Side-chain replacements in a minibinder for chloroplast ribosomal protein L9

The target is the chloroplastic 50S ribosomal protein L9 from Glaucocystis.

Target sequence: MSKTIQILLQKDVAKLGYIGDLIDVKPGYAKNYLFPNSLALRATPAIINQYKIKKVKLENQKIQDKQNAQFLKATLENMMPFTIRKKVGANQTLFGRVTEPEVKQVLEKALGQTCNYTTIDFPTLNTIGLHEVLIKLHPEVVLTLTIQVTG

Starting binder: DKKEELEEIKKKFQALIRKIKKKAFKKQQKLKNKMEKKIIKRAEKSDLDYELVEKIKKKFQKKVERFFAQFMKKLKGIRKILKKLLKKVKK

All structures and binding effects described here are computed predictions, not measurements.

The first mutant combines Ile40Leu in the binder's first helix with Met72Phe in its second, and it is predicted to bind far worse than the starting design. In the starting complex, Ile40 only grazes the target's Ile53 and Lys57, while Met72 rests against the target's Ala74. The mutant cannot be placed reliably on the target, so its contacts are unknown. A rigid ring may fit poorly where a flexible methionine lay, but this mutant cannot separate the two replacements. The starting design remains the running best.

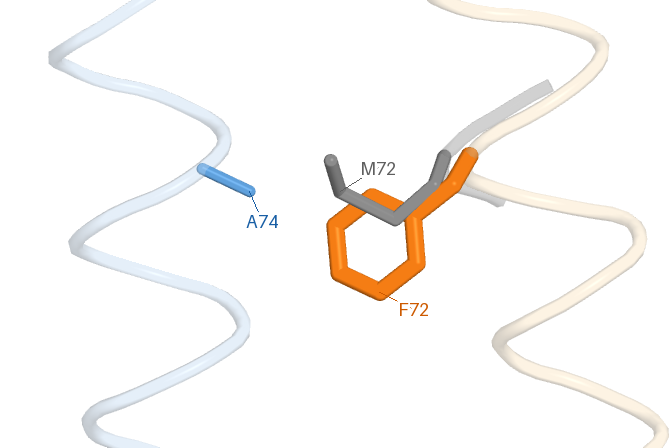
Met72Phe near the target's Ala74, with the mutant laid onto the earlier pose; in the close-ups, old side chains are gray, new ones orange and target residues blue. Throughout, dashed lines are the polar contacts of just the one model drawn; a bond that most other predictions lack is treated as absent in the text.

With Lys21Phe, in the first helix, the modelled interaction gets stronger. The lysine lay against the target's Thr75 and Leu111 and made a hydrogen bond to Gln113. Phenylalanine gives up that bond, keeps the other contacts and also reaches the target's Phe71 and Leu72. This patch is largely nonpolar, so an uncharged ring plausibly suits it better than a charged side chain. Elsewhere, binder Gln14 meets the target's Ala110, binder Ala43 gains a backbone hydrogen bond to Asn49, and binder Glu54 comes near the like-charged Glu59 of the target. This mutant becomes the running best.

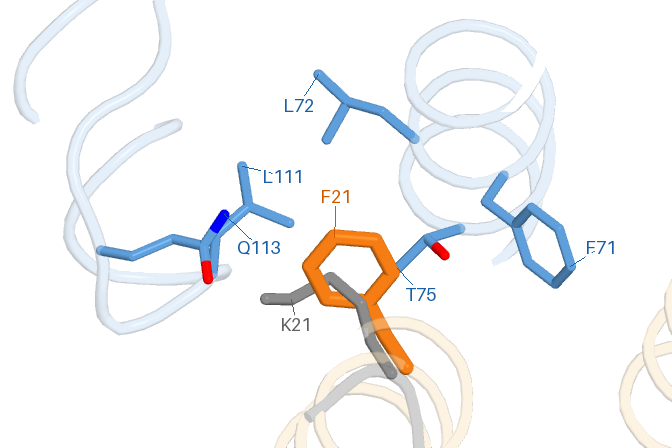
Lys21Phe with the target's Phe71, Leu72, Thr75, Leu111 and Gln113.

Phe21Ser together with Tyr50Val is predicted to bind about as well as the running best. Serine loses the ring's contacts with the target's Phe71, Leu72 and Leu111, but touches Thr75 and forms a hydrogen bond with it. Position 50, in the second helix, has no lasting target contact with either residue. Since so small a side chain can stand in for phenylalanine, the earlier gain may owe as much to removing lysine as to adding a ring, although the second replacement and shifts in nearby contacts cloud the comparison. Phe21 and Tyr50 stay.

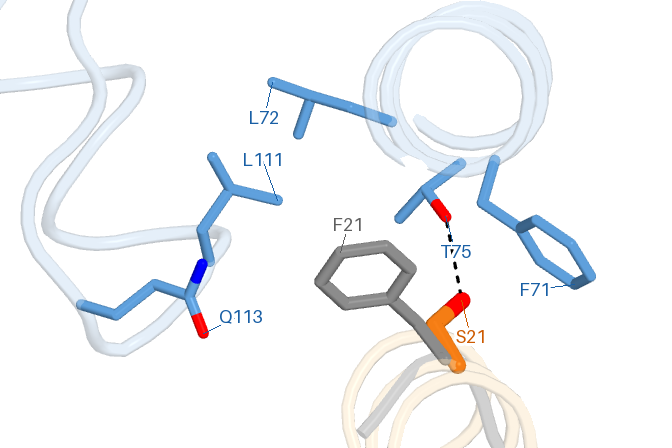
Phe21Ser with the target's Phe71, Leu72, Thr75, Leu111 and Gln113.

Lys76Asn, in the second helix, leaves the modelled interaction essentially unchanged. Neither residue engages the target consistently, which probably explains why losing the positive charge matters so little. Binder Gln14 and Lys32 lose their contacts with the target's Ala110 and Asn60, respectively, at no evident cost. The replacement is not kept.

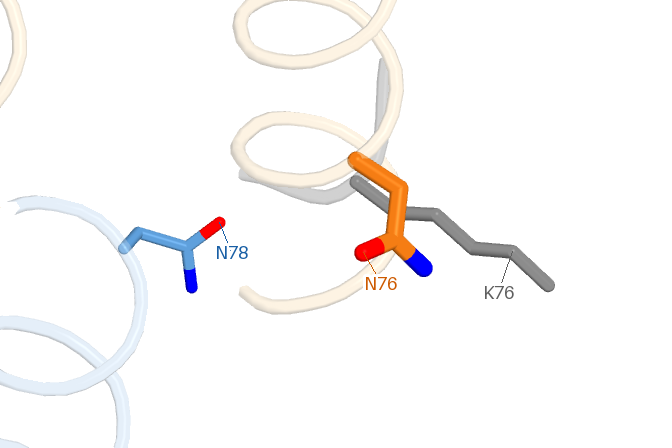
Lys76Asn with the target's Asn78.

The Ile17Val mutant performs on a par with the running best in silico. Valine is one carbon smaller, yet it sits against the target's Asn78 and Met79 just as isoleucine does, and binder Leu75 gains a backbone hydrogen bond to Asn78. Either branched nonpolar side chain seems able to cover this spot from the first helix. Ile17 is retained.

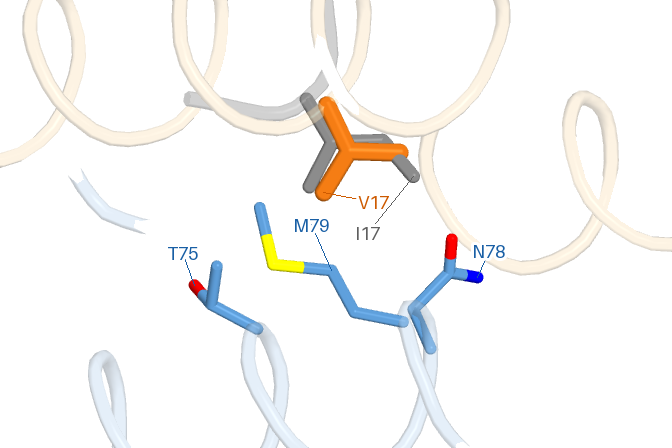
Ile17Val with the target's Thr75, Asn78 and Met79.

Glu65Gln makes no appreciable difference to predicted binding. It removes a negative charge from the second helix at a position with no persistent target contact before or after. Binder Lys32 again slips away from the target's Asn60, and the running best stands.

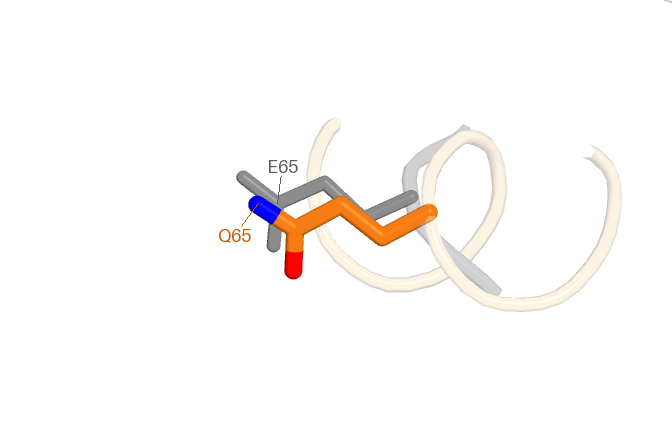
Glu65Gln, with no target residue close enough to be drawn.

For Ala24Ser, predicted binding holds level. Both small side chains lie against the target's Phe71 from the first helix. The added hydroxyl appears to be accommodated beside the ring, but it finds no hydrogen-bond partner on the target. Alanine stays.

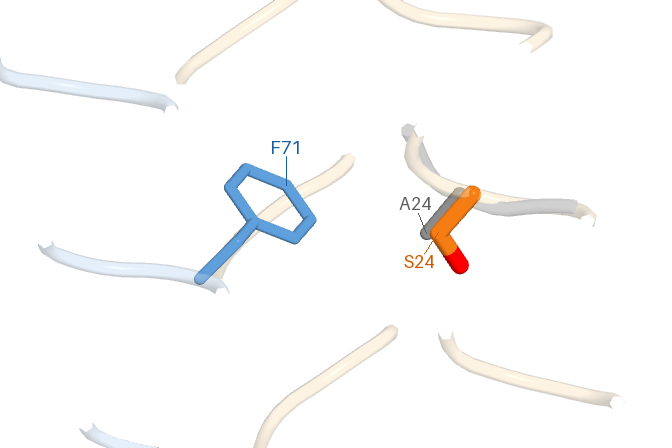
Ala24Ser with the target's Phe71.

Asp47Thr, in the loop between the binder's helices, neither outperforms nor underperforms the running best in silico. Aspartate has no sustained contact with the target, and threonine merely brushes the target's Pro45 and Asn49. So light a touch at the rim of the interface probably adds little, and the replacement is dropped.

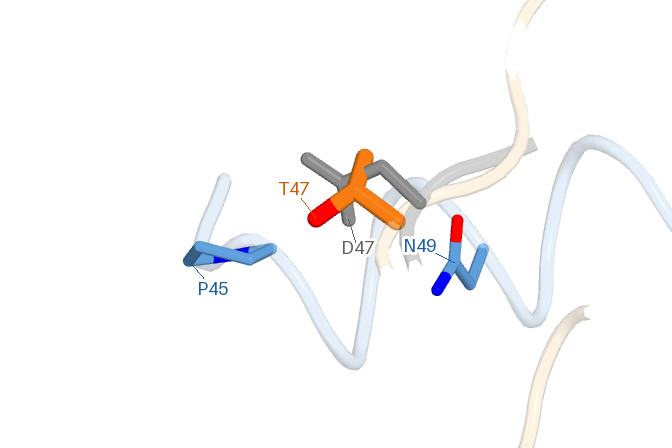
Asp47Thr with the target's Pro45 and Asn49.

A mutant carrying Gln14Glu and Glu36Ile, both in the first helix, is predicted to bind about as tightly as the running best. Glutamate has nearly the shape of glutamine and keeps its contacts with the target's Met79 and Ala110. At position 36, a glancing approach to the target's Lys57 and Asn60 becomes a firmer contact between isoleucine and Lys57. Meanwhile, binder Val64 loses touch with the target's Gln67. The effects may be individually small or may cancel, and neither replacement is carried forward.

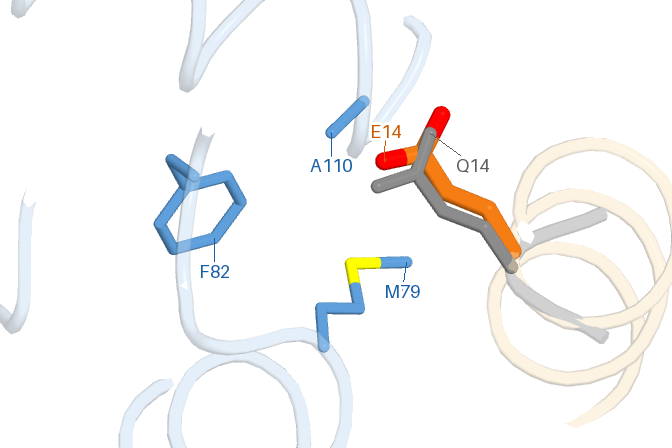
Gln14Glu with the target's Met79, Phe82 and Ala110.

With Ala43Ser, near the end of the first helix, the modelled interaction stays much the same. Serine preserves the contact with the target's Ile53, but the backbone hydrogen bond to Asn49 disappears. Binder Gln14 trades its contact with the target's Ala110 for a hydrogen bond to the Met79 backbone, and binder Lys32 meets Gln61. These exchanges bring no net predicted benefit, so Ala43 remains.

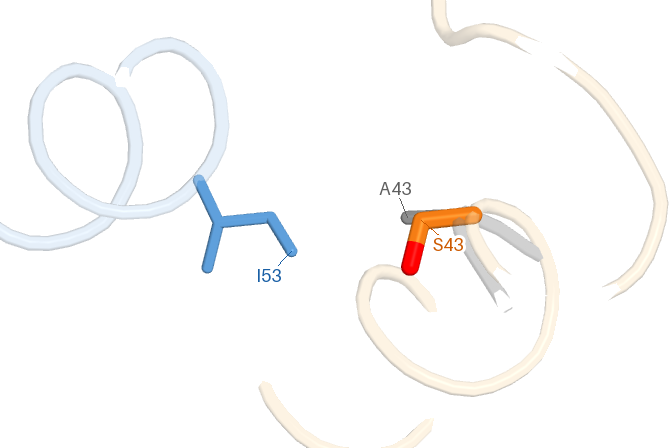
Ala43Ser with the target's Ile53.

Leu48Lys and Tyr50Trp together leave predicted binding where it was. Leu48, in the loop, lay against the target's Lys52 and shared a backbone hydrogen bond with it. The new lysine does neither, perhaps because like charges keep apart. Tryptophan at position 50 stays clear of the target, as tyrosine and valine did. Elsewhere, binder Glu36 meets the target's Asn60, and binder Glu54 moves away from Glu59. The loop contact appears dispensable, and the running best is unchanged.

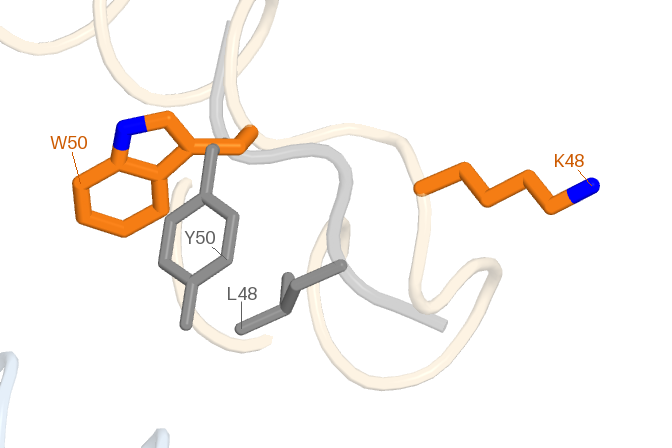
Leu48Lys and Tyr50Trp, with the old binder laid onto the new pose and no target residue close enough to be drawn.

Gln28His, midway along the first helix, is predicted to bind neither better nor worse. Glutamine touches the target's Gln64, Gln67 and Phe71 and forms a hydrogen bond with Asn68. Histidine lies against Gln67 and Phe71 and forms hydrogen bonds with Gln64, Gln67 and Asn68, while binder Leu48 loses its backbone bond to Lys52. The richer network yields no predicted gain, possibly because these polar groups must give up bonds to water to form it. Gln28 stays for now.

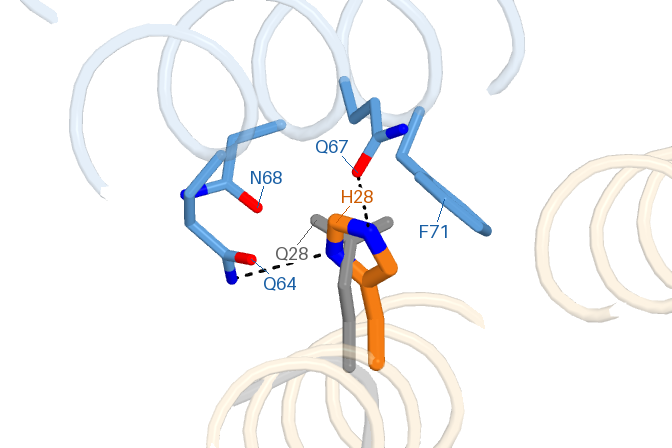
Gln28His with the target's Gln64, Gln67, Asn68 and Phe71.

The loop replacement Ser46Asn has no clear effect on the modelled interaction. Both residues only skim the target's Asn49. Binder Ile40 gains a contact with the target's Lys57, while binder Lys32 parts from Asn60 and binder Leu48 from Lys52. This again suggests that little depends on the loop's contacts, and the mutant is set aside.

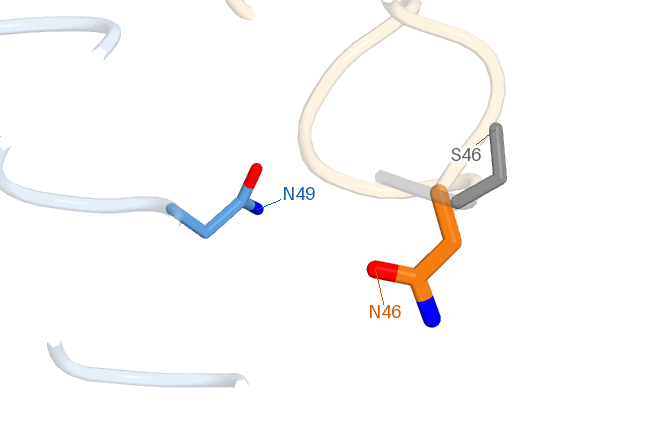
Ser46Asn with the target's Asn49.

Combining Glu7Leu with Ile40Leu gives a mutant that matches the running best in silico. Glu7, early in the first helix, formed a salt bridge with the target's Arg85, whereas leucine has no regular partner there. At position 40, leucine rests against the target's Ile53 just as isoleucine does. Its tolerance here points to Met72Phe as the likelier cause of the first mutant's large predicted loss, though the backgrounds differ and Met72Phe is never tested alone. Neither replacement is kept.

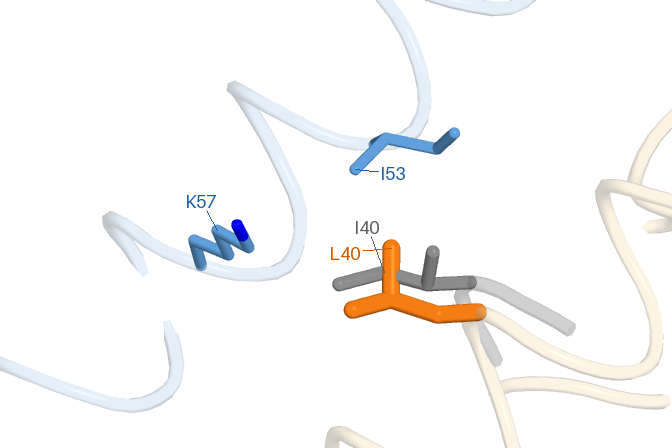
Ile40Leu with the target's Ile53 and Lys57.

The mutant with Gln28Leu and Lys32Gln, one turn apart on the first helix, is predicted to bind more tightly. Leu28 gives up glutamine's hydrogen bond to the target's Asn68 and its contact with Gln64, and lies against Gln67, Asn68 and Phe71. Lys32 touched the target's Asn60 and Gln64; Gln32 keeps the Gln64 contact and forms hydrogen bonds with Gln67 and Asn68. The pair appears to divide the work, with leucine covering the aromatic ring and glutamine satisfying the neighboring amides, but neither can be credited alone.

Other contacts shift too. Binder Ile40, Lys57 and Phe71 gain contacts with the target's Lys57, Ile63 and Ala74, respectively, while binder Ala24 leaves the target's Phe71 and binder Leu48 leaves Lys52. Both replacements enter the running best.

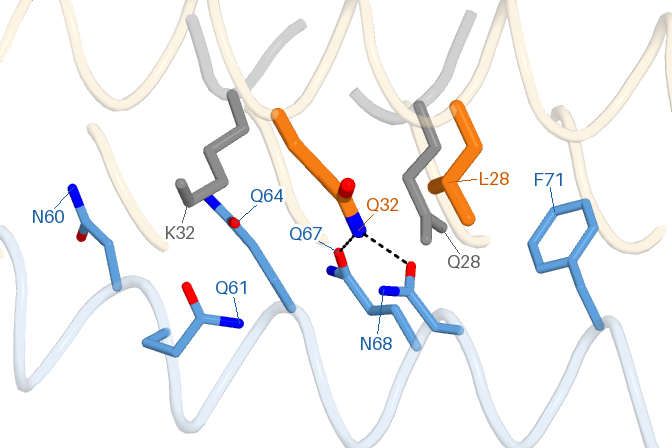
Gln28Leu and Lys32Gln with the target's Asn60, Gln61, Gln64, Gln67, Asn68 and Phe71.

Glu7Ile produces no real change in predicted binding. In the running best, Glu7 now only just reaches the target's Arg85, and isoleucine makes no lasting contact at all. Binder Phe71 also loses its contact with the target's Ala74. As with leucine at this position, the acidic side chain seems expendable. The replacement is not adopted.

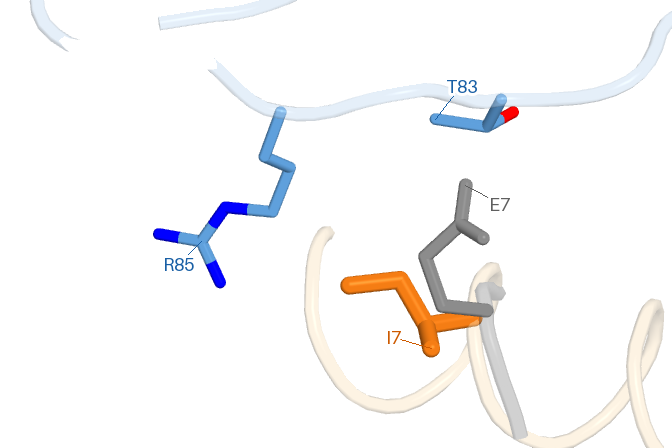
Glu7Ile with the target's Thr83 and Arg85.

The best design overall carries Lys21Phe, Gln28Leu and Lys32Gln. It is predicted to bind far better than the starting design, and its interface is modelled with confidence.

Final binder: DKKEELEEIKKKFQALIRKIFKKAFKKLQKLQNKMEKKIIKRAEKSDLDYELVEKIKKKFQKKVERFFAQFMKKLKGIRKILKKLLKKVKK

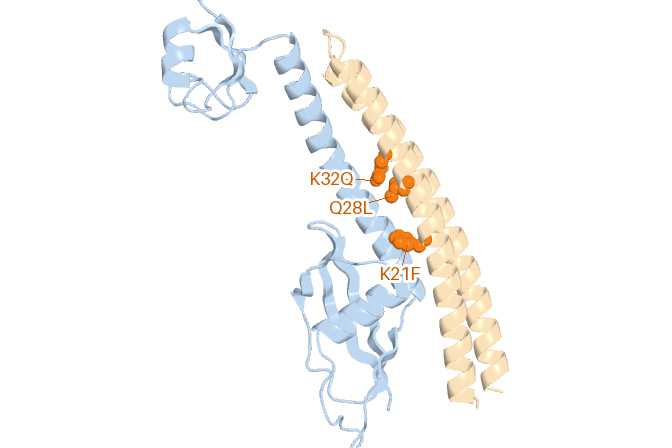
The whole final complex, with the target pale blue, the binder pale orange and the side chains that differ from the start as orange spheres.

The predictions favor a binder that lays two helices along the target's helical surface from Ile53 to Met79, with nonpolar side chains gathered around the target's Phe71 and Ala74. Binder Phe21, Leu28, Phe67, Phe68 and Phe71 surround that ring, and binder Phe68, Phe71, Met72 and Leu75 cover the alanine. Position 21, which also faces the target's Leu72, Thr75 and Leu111, does best uncharged: phenylalanine is favored over lysine, and serine appears comparable. Beside this patch, the favored pairing is leucine at 28 with glutamine at 32, whose amide bonds to the target's Gln67 and Asn68.

Toward the edges, isoleucine or valine at binder position 17 suits the target's Asn78 and Met79, and isoleucine or leucine at 40 suits Ile53. Binder Arg18, Lys22 and Arg79 form hydrogen bonds to the target's backbone at Ala110, Gly112, and Asn78 and Met80, respectively. These three, like binder Phe67, Phe68, Phe71 and Leu75, are never varied, so their importance is inferred from contacts alone.

The predictions argue against lysine at 21 and, more tentatively, against a bulky ring at 72. They show no reward for extra hydrogen bonds from position 28, for the salt bridge to the target's Arg85, or for the replacements tried in the loop and at positions 50, 65 and 76. What they favor is close nonpolar cover around the target's Phe71, with a neutral polar partner for the amides next to it.